# Reading the interface between a minibinder and a DUF1579 protein

The surface this binder covered was a stretch of β-sheet and its bordering loops on a DUF1579 domain-containing protein from Actinomycetes. It offered aromatic rings, prolines and leucines, interspersed with acidic and other polar side chains. The binder was a helical miniprotein of 85 residues. All structures and binding effects here were computed predictions, not measurements.

Target sequence: MSDHEAPTGAPIPPTPHPTLRELDILEGEWRLEGRDSSGQPFTGSVTRRWLDGGFFLTQETRMDGQPHDGIEYIGYDSATGMLRSMLFSAEGPGPFCPFALEYFWQVEGDNLTIWHGEKGSPALFTGTIDRNAATVQGAWEWPGGGYQVDATRVPNREDQ

Starting binder: MSLFEKVKQQYRHSLDLFKFMPGHGKELMAIKKKLDGKEGEVSIEDLKKILKTLEKIAKKIPPGEQSEKLMKYLKELQKEVEEAS

Predicted starting complex, target first:
Amino acid sequence: MSDHEAPTGAPIPPTPHPTLRELDILEGEWRLEGRDSSGQPFTGSVTRRWLDGGFFLTQETRMDGQPHDGIEYIGYDSATGMLRSMLFSAEGPGPFCPFALEYFWQVEGDNLTIWHGEKGSPALFTGTIDRNAATVQGAWEWPGGGYQVDATRVPNREDQ
Amino acid sequence: MSLFEKVKQQYRHSLDLFKFMPGHGKELMAIKKKLDGKEGEVSIEDLKKILKTLEKIAKKIPPGEQSEKLMKYLKELQKEVEEAS
């Protein structure tokens, strides 16, 4: 016999981990402007939406004039206590990406850091969030390559 | 599997490693257009050029196990295409 049951028999639905709120500033539609390692300009867009329930932020990145590359899900990994993402390729699994590409995300104040695989990865994004301007200015860097990118949030034309 | 199909598959797999590399879009889209077309319209010389372009881009991705694997696959397929010419 249970001595202390909750007043209701209905389970309390889970809620998203509070660390996910660090990603709220990144939600929405963003315009990208940047330069590759050769100094050539590029443009693109990123669309981020919370999946229903709020446990995962979806991200779709489009570099103008390039093939579509897939969809990314960013969530909280309770085993590591970190934000983690999985990028699923539009081309399907293959020998270099048999399931998904993994990234880790960190927001510390106004600093956004993303790395491929494990922390200390040679491939690292660092960026600065300006919350008032709704911008992120940053770069991906790795030995022998990288690119610079500025992202600016754009309003949805169909005010929904 | 034909050489055309092998090169098409290699292109698709390479995109998994190229997607954070802006600045190659024109080359990648041109390759896509050729590979989405008919096999008989793509010469052995076209396949050589496609693989050379993929190799050039692959040399600029982050170094590591996956880039080494990509380069190995590209070199093996380049040799196969060369032997067929």

Each round applied one or two swaps to the template, meaning the best design up to that point. Swaps always refer to binder residues.

## 1. Arg12Met

Binder Arg12, in helix 1, only grazed target Glu91. The prediction was that Arg12Met, if tested, should come out about level with the template. Methionine rested against Glu91, so added packing may have offset the loss of a positive charge near that acid. The swap was not kept.

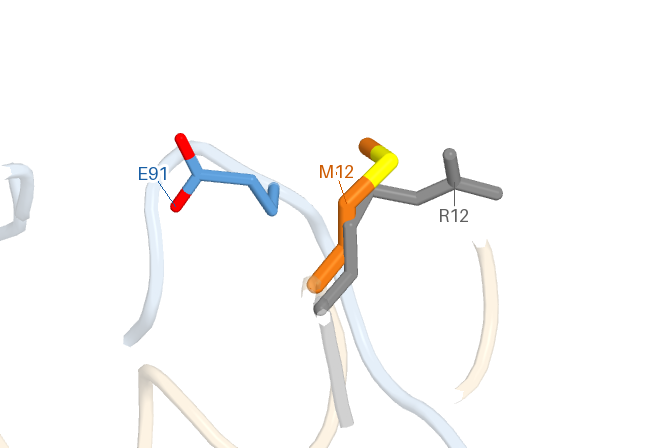
Arg12Met beside target Glu91, with the old side chain in gray, the new one in orange and the target in blue. In every panel, a dashed line is a polar contact in that particular model; only those that persist from model to model count as bonds in the text.

## 2. Gln10Val+Pro62Val

Binder Gln10 brushed target Phe96 from helix 1, while Pro62, in a binder loop, lay against target Ala123 and Trp142. The thing to know about this pair is that it greatly weakened the predicted interaction. No reliable bound arrangement emerged, so there were no new contacts to read. Losing the better-packed proline seemed the likelier cause, but the swaps were not separated.

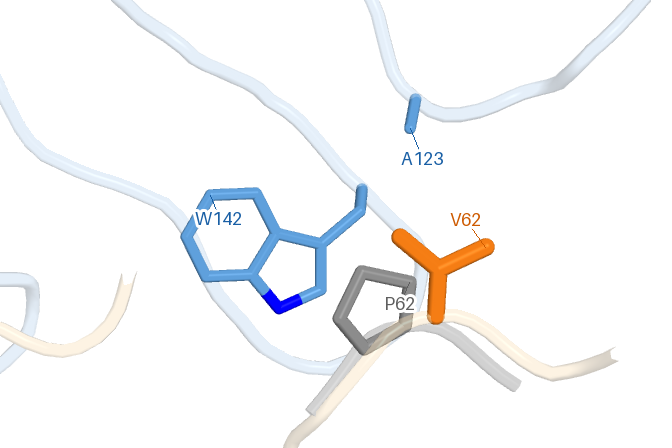
Pro62Val with target Ala123 and Trp142.

## 3. Leu17Val

Leu17, in binder helix 1, leaned on target Phe96. Following Leu17Val, the target was expected to be bound worse than by the template. The variant could not be placed with confidence. Valine is shorter than leucine and its β-branch suits helices less well, so either reach or helix stability may have suffered.

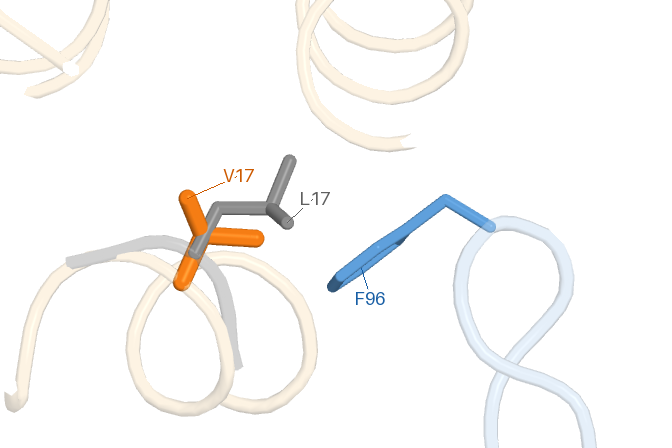
Leu17Val next to target Phe96.

## 4. Lys26Tyr

Lys26, in binder helix 2, made only glancing contact with target Gly65. Put to a test, Lys26Tyr was predicted to finish far behind the template. Its position on the target was uncertain, and so faint an original contact did not explain so large a loss.

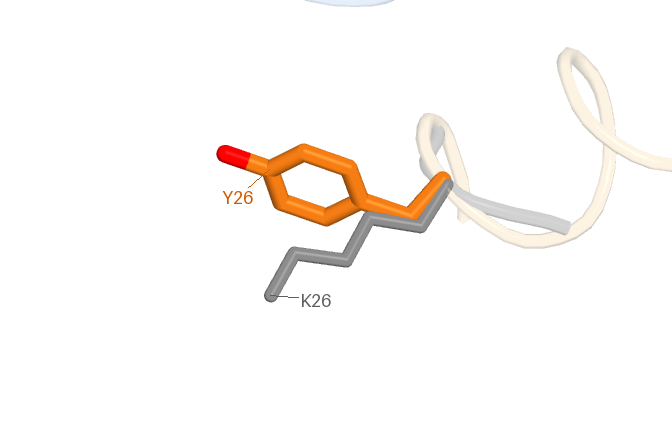
Lys26Tyr, with no target residue near enough to be drawn.

## 5. Pro62Ile+Gln66Val

Binder Pro62 sat against target Ala123 and Trp142. Binder Gln66, in helix 4, touched target Phe96 and hydrogen-bonded to its backbone. What mattered about these swaps was that they sharply weakened the computed interaction, leaving no trustworthy complex. A valine side chain cannot make that hydrogen bond, and isoleucine lacks the ring with which proline restrains a loop, so either could have contributed.

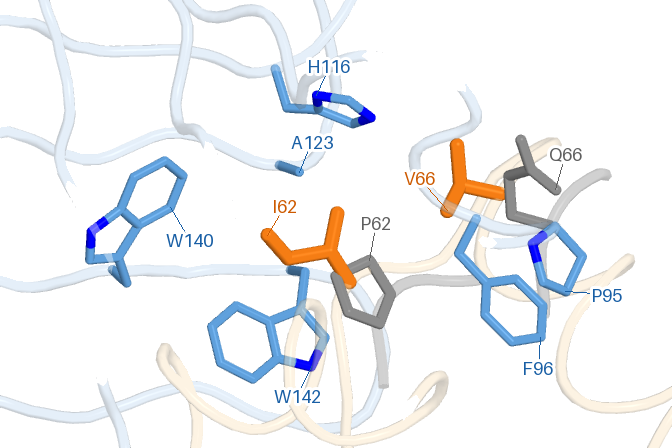
Pro62Ile+Gln66Val among target Pro95, Phe96, His116, Ala123, Trp140 and Trp142.

## 6. His13Leu+Lys19Phe

In binder helix 1, His13 lay against target Pro95 and Phe96, and Lys19 against target Leu87 and Leu101. After both swaps, the target was predicted to be bound about as well as by the template.

Leu13 kept the histidine's partners. Phe19 retained both leucines, added target His68, Asp69, Gly70 and Ser89, and hydrogen-bonded through its backbone to His68. Binder Arg12 also gained hydrogen bonds to the target backbone from Glu91 to Pro93. Hydrophobic side chains seemed tolerated in this combination, but the extra contacts brought no clear advantage, and the template stayed.

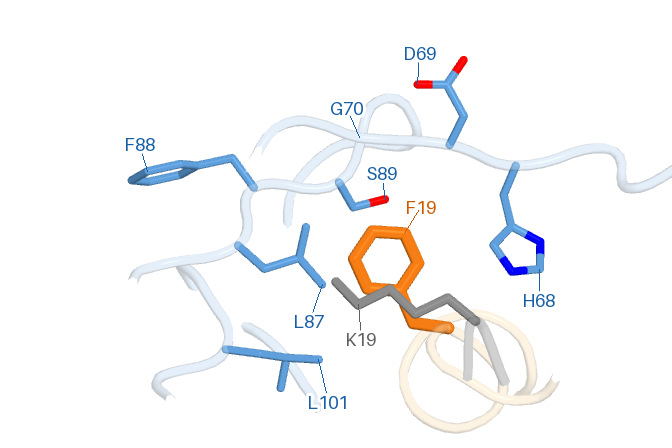
Lys19Phe with surrounding target residues, including His68, Asp69, Leu87, Ser89 and Leu101.

## 7. Pro62Gln

This swap changed only binder Pro62, the loop residue facing target Ala123 and Trp142. If tested, Pro62Gln was expected to come out far behind the template. No dependable placement was found, but this time the loss belonged to position 62 alone. A flexible, polar glutamine probably replaced neither proline's backbone restraint nor its compact fit against the tryptophan.

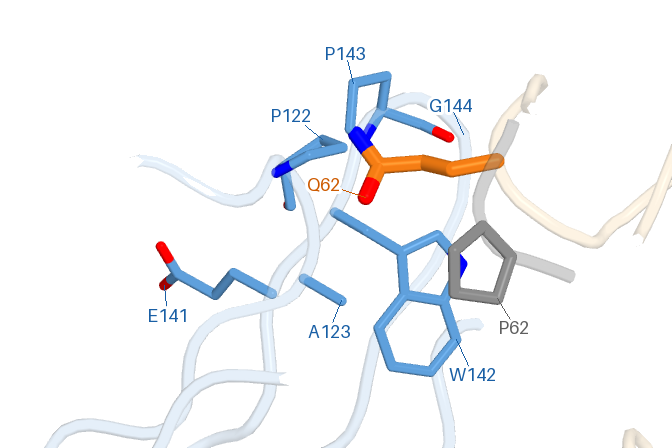
Pro62Gln laid onto the earlier design's pose, near target Pro122, Ala123, Trp142 and Pro143.

## 8. Pro22Asn

Binder Pro22, in the loop after helix 1, nestled against target Phe42 and Tyr147. The point about Pro22Asn was that it severely weakened the modelled interaction. The resulting complex was too uncertain to interpret. Proline rings pack well on aromatic faces, and a polar asparagine likely gave up that fit while loosening the loop.

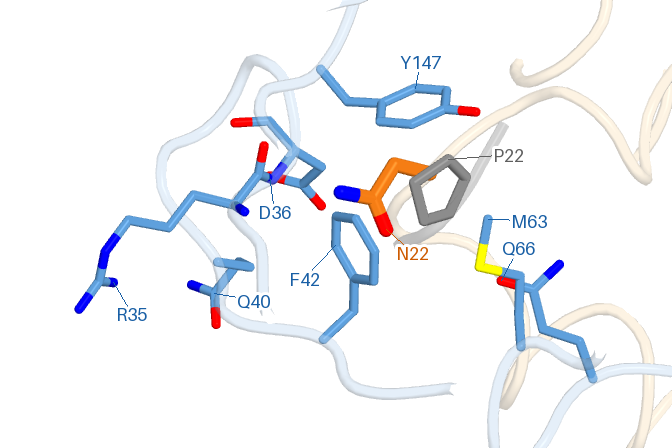
Pro22Asn laid onto the earlier design's pose, near target Asp36, Phe42, Met63 and Tyr147.

## 9. Asp16Val+Lys60Gln

Asp16, in binder helix 1, hydrogen-bonded to target Ser89 and touched Cys97. Lys60, in binder helix 3, made a hydrogen bond through its backbone to target Trp142. Following these swaps, the target was predicted to be bound far better than by the template, and both were carried forward.

Val16 gave up the hydrogen bond and packed against target Ser89, Cys97 and Leu101, while Gln60 preserved the backbone bond. Elsewhere, binder Arg12 gained a hydrogen bond to the backbone of target Glu91, binder Pro22 reached target Asp36, and binder Gln66 lost its packing on target Phe96.

Burying a carboxylate costs favorable interactions with water, which one hydrogen bond may not repay. Valine therefore plausibly suited this partly nonpolar patch better, although no variant isolated it from Lys60Gln.

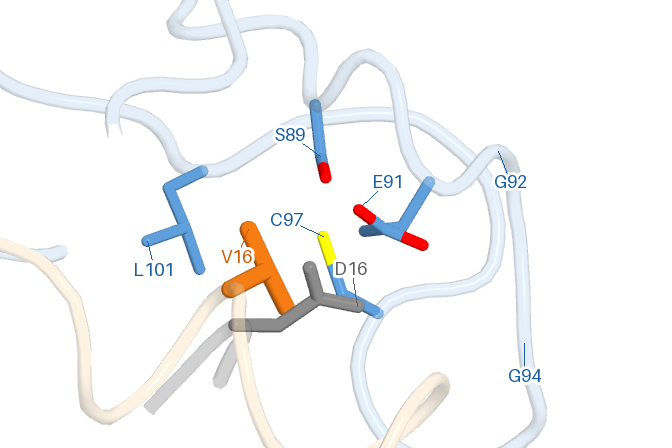
Asp16Val with target Ser89, Glu91, Gly92, Gly94, Cys97 and Leu101.

## 10. Leu15Arg+Pro62Ile

In the new template, Leu15 of helix 1 touched target Glu91, and Pro62 still met target Ala123 and Trp142. In a test, this pair was expected to fall far behind the template.

Arg15 kept Glu91 and formed a salt bridge with target Asp69, and Ile62 retained the proline's partners. Binder Gln66 regained packing on target Phe96 as binder Gln10 lost it, and binder Pro22 left target Asp36. These contacts did not account for the drop; altered loop geometry without proline was one possibility.

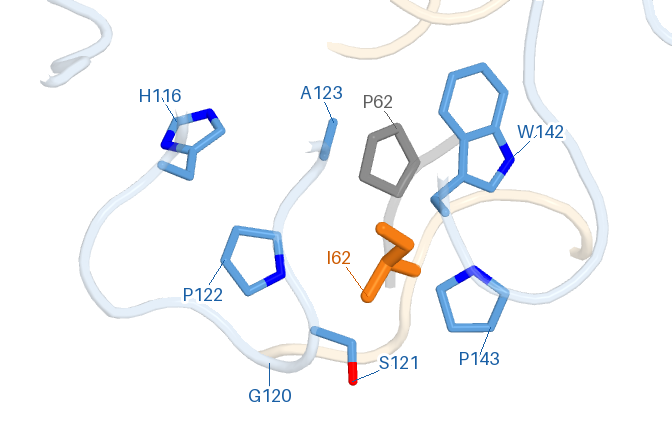
Pro62Ile with nearby target residues, including His116, Ala123, Trp142 and Pro143.

## 11. Pro62Arg

Binder Pro62, resting on target Ala123 and Trp142, was swapped by itself. The thing to know about Pro62Arg is that it greatly weakened the predicted interaction. Arginine kept both partners and also touched and hydrogen-bonded to target His116. Since every variant lacking this proline had fared badly, its rigidity and shape probably mattered more than simply reaching the same neighbors.

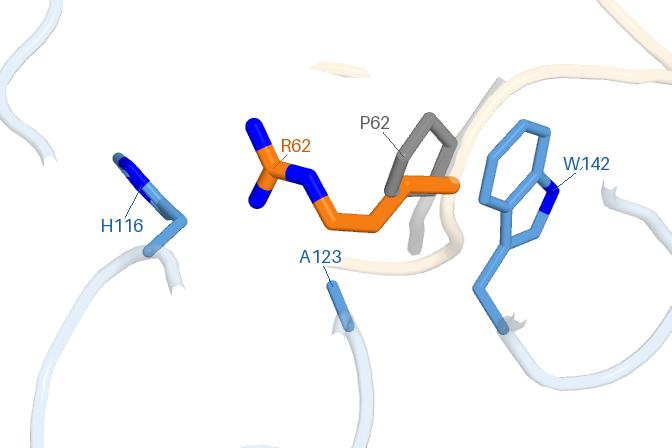
Pro62Arg with target His116, Ala123 and Trp142.

## 12. Thr53Ile

Thr53, in binder helix 3, had no consistent contact with the target. With Thr53Ile in place, the target was expected to be bound about as well as by the template. Isoleucine found no steady partner either, which likely explained the indifference. Binder Phe20 picked up target Tyr103 and His116, while binder Pro22 lost target Asp36. The swap was not retained.

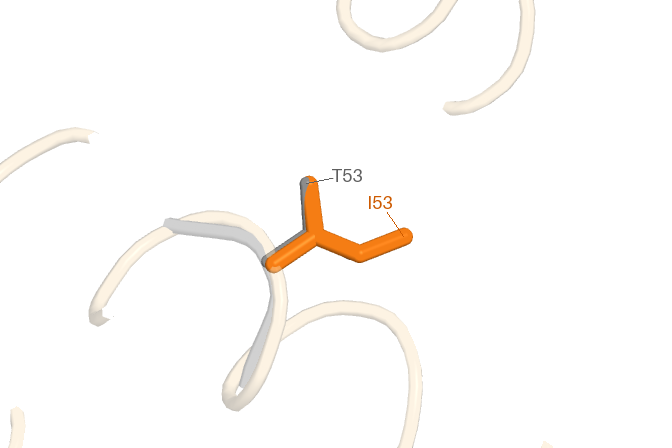
Thr53Ile, with no target residue close enough to show.

## 13. Arg12Tyr+Pro63Ile

Binder Arg12 lay along target Glu91 and hydrogen-bonded to its backbone, while the binder's loop residue Pro63 met target Pro143. If tested, the pair was predicted to come out far behind the template.

Tyr12 kept the packing but lost the hydrogen bond, and Ile63 contacted target His116 in place of Pro143. Binder Phe20 gained target Tyr103, and binder Pro22 lost target Asp36. The missing bond, a rearranged loop or both could have been responsible.

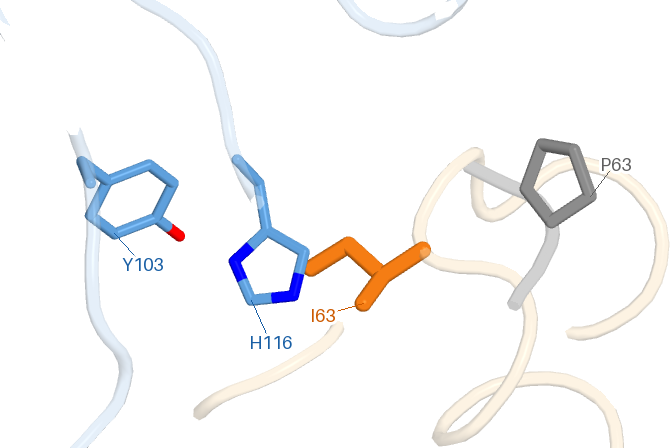
Pro63Ile near target Tyr103 and His116, with the old binder laid onto the new pose.

## 14. Pro63Asp

Here only binder Pro63, the partner of target Pro143, changed. The upshot of Pro63Asp was a weaker computed interaction. Aspartate hydrogen-bonded to target His116 and no longer met Pro143. Packing on target Phe96 passed from binder Gln10 to binder Gln66, and binder Pro22 lost target Asp36. Both replacements at position 63 had traded Pro143 for His116, suggesting that the proline-to-proline fit was the more useful arrangement.

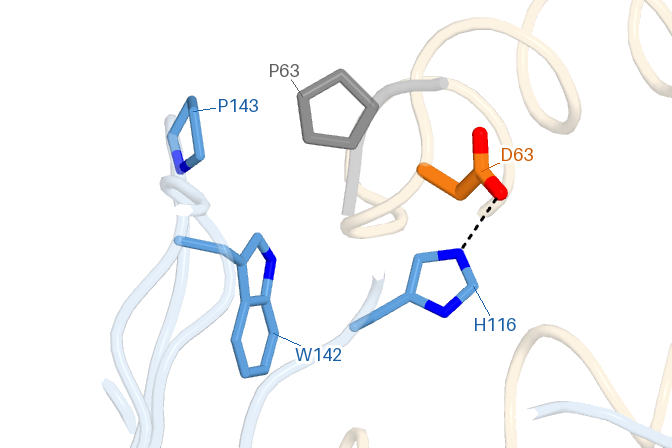
Pro63Asp with target His116, Trp142 and Pro143.

## 15. His13Glu+Leu17Ile

In this template, binder His13 covered target Gly94, Pro95 and Phe96, and binder Leu17 touched target Leu101. Following the two swaps, the target was predicted to be bound worse than by the template.

Glu13 kept Pro95 and Phe96 but lost Gly94, while Ile17 met Phe96 instead of Leu101. A carboxylate may have suited that nonpolar loop poorly, or β-branching at position 17 may have hurt, as suspected for valine. The pair could not settle which.

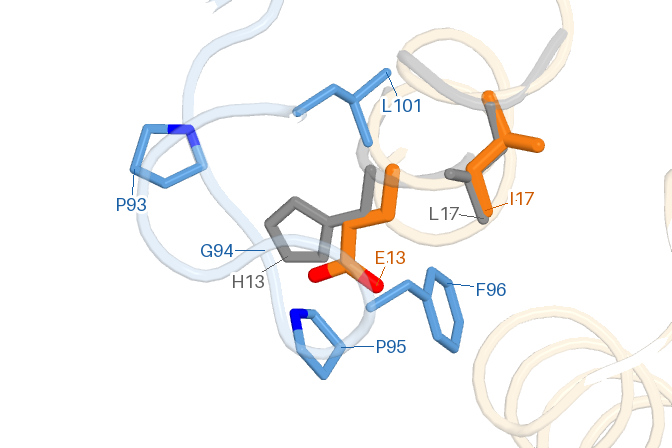
His13Glu+Leu17Ile with target Pro93, Gly94, Pro95, Phe96 and Leu101.

## 16. Lys19Arg

Binder Lys19 now touched target Asp69 and hydrogen-bonded to that residue's backbone, while its own backbone bonded to target Gln66. The expectation was that Lys19Arg, if tested, should come out ahead of the template, and it was carried forward.

Arginine formed a salt bridge with target Asp69, hydrogen-bonded to Tyr103, and packed along Asp69, Leu87 and Leu101. Next door, binder Phe20 gained target His116, Trp140 and Trp142, although binder Met21 and Pro22 lost target Trp142 and Asp36, respectively. Arginine probably suited this mixed site because its hydrocarbon stem could lie on the leucines while its broad guanidinium group served both polar partners.

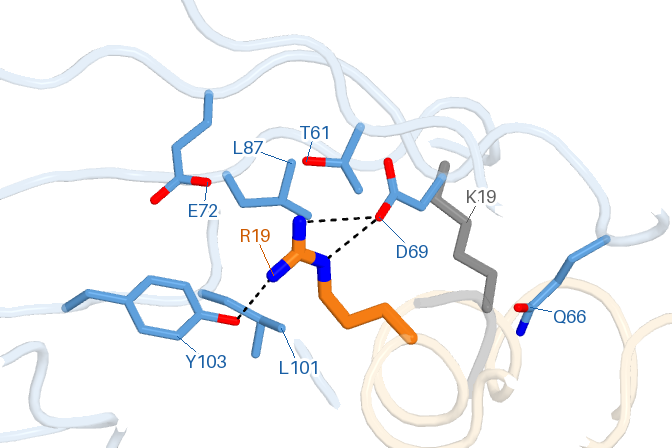
Lys19Arg among target residues including Asp69, Leu87, Leu101 and Tyr103.

## 17. Arg19Ile

Binder Arg19 spanned target Asp69, Leu87, Leu101 and Tyr103. The main thing about Arg19Ile was that it weakened the predicted interaction. Isoleucine touched only target His68 and Leu87, with no salt bridge or hydrogen bond. Neighbors shifted too: binder Met21 regained target Trp142, for example, while binder Phe20 lost target Trp140. Hydrophobic packing alone apparently could not match arginine's combination of reach and polar bonds.

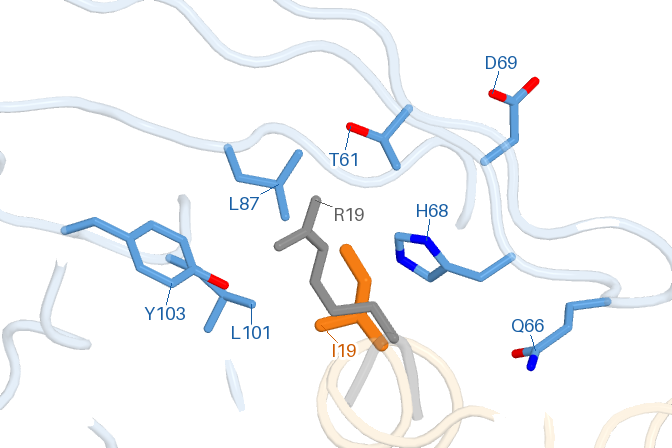
Arg19Ile among target residues including His68, Asp69, Leu87, Leu101 and Tyr103.

## 18. Gln10Ile

Gln10, in binder helix 1, rested on target Phe96. Following Gln10Ile, the target was expected to be bound about as well as by the template. Isoleucine made the same contact, suggesting that the amide was dispensable here. The swap was not adopted.

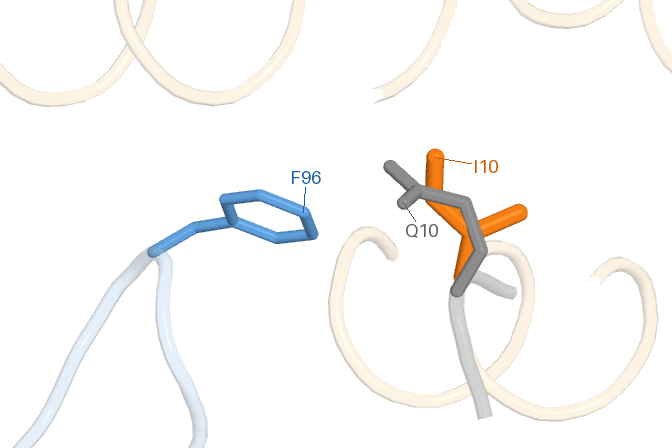
Gln10Ile beside target Phe96.

## What this target wants from a binder

The best design overall came from round 16. It carried Asp16Val+Lys19Arg+Lys60Gln, had a confidently modelled interface, and was predicted to bind far better than the start.

Final binder: MSLFEKVKQQYRHSLVLFRFMPGHGKELMAIKKKLDGKEGEVSIEDLKKILKTLEKIAKQIPPGEQSEKLMKYLKELQKEVEEAS

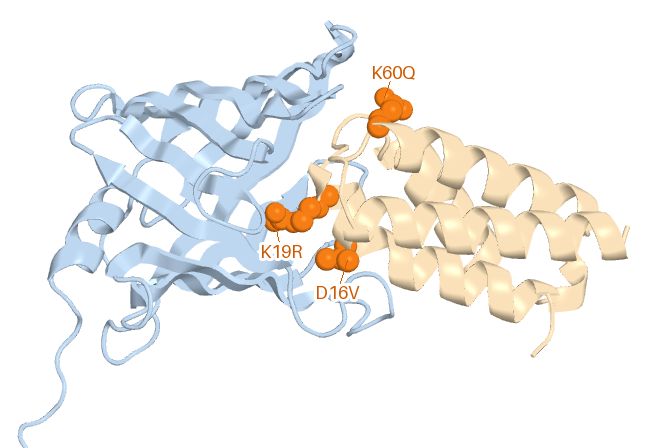
The whole final complex, with the target in pale blue, the binder in pale orange and side chains that differ from the start as orange spheres.

On binder helix 1, the predictions favored arginine at 19, bridging target Asp69 and Tyr103, and a small hydrophobic valine at 16, against target Ser89, Cys97 and Leu101, though that valine was only assessed together with Gln60. Binder Phe20 faced the target's aromatic cluster, while binder His13, Gln66, Lys69, Leu70 and Tyr73 gathered around target Pro95 and Phe96. None of those positions was varied alone.

In the binder's loops, the predictions favored prolines: Pro22 against target Phe42, Met63 and Tyr147, Pro62 against target Ala123 and Trp142, and Pro63 against target Pro143. Binder positions 10 and 53 tolerated isoleucine, and 12 tolerated methionine in the starting design. The predictions argued against replacing those prolines, putting β-branched residues at 17 or tyrosine at 26, and trading a well-fitted loop for an extra polar contact.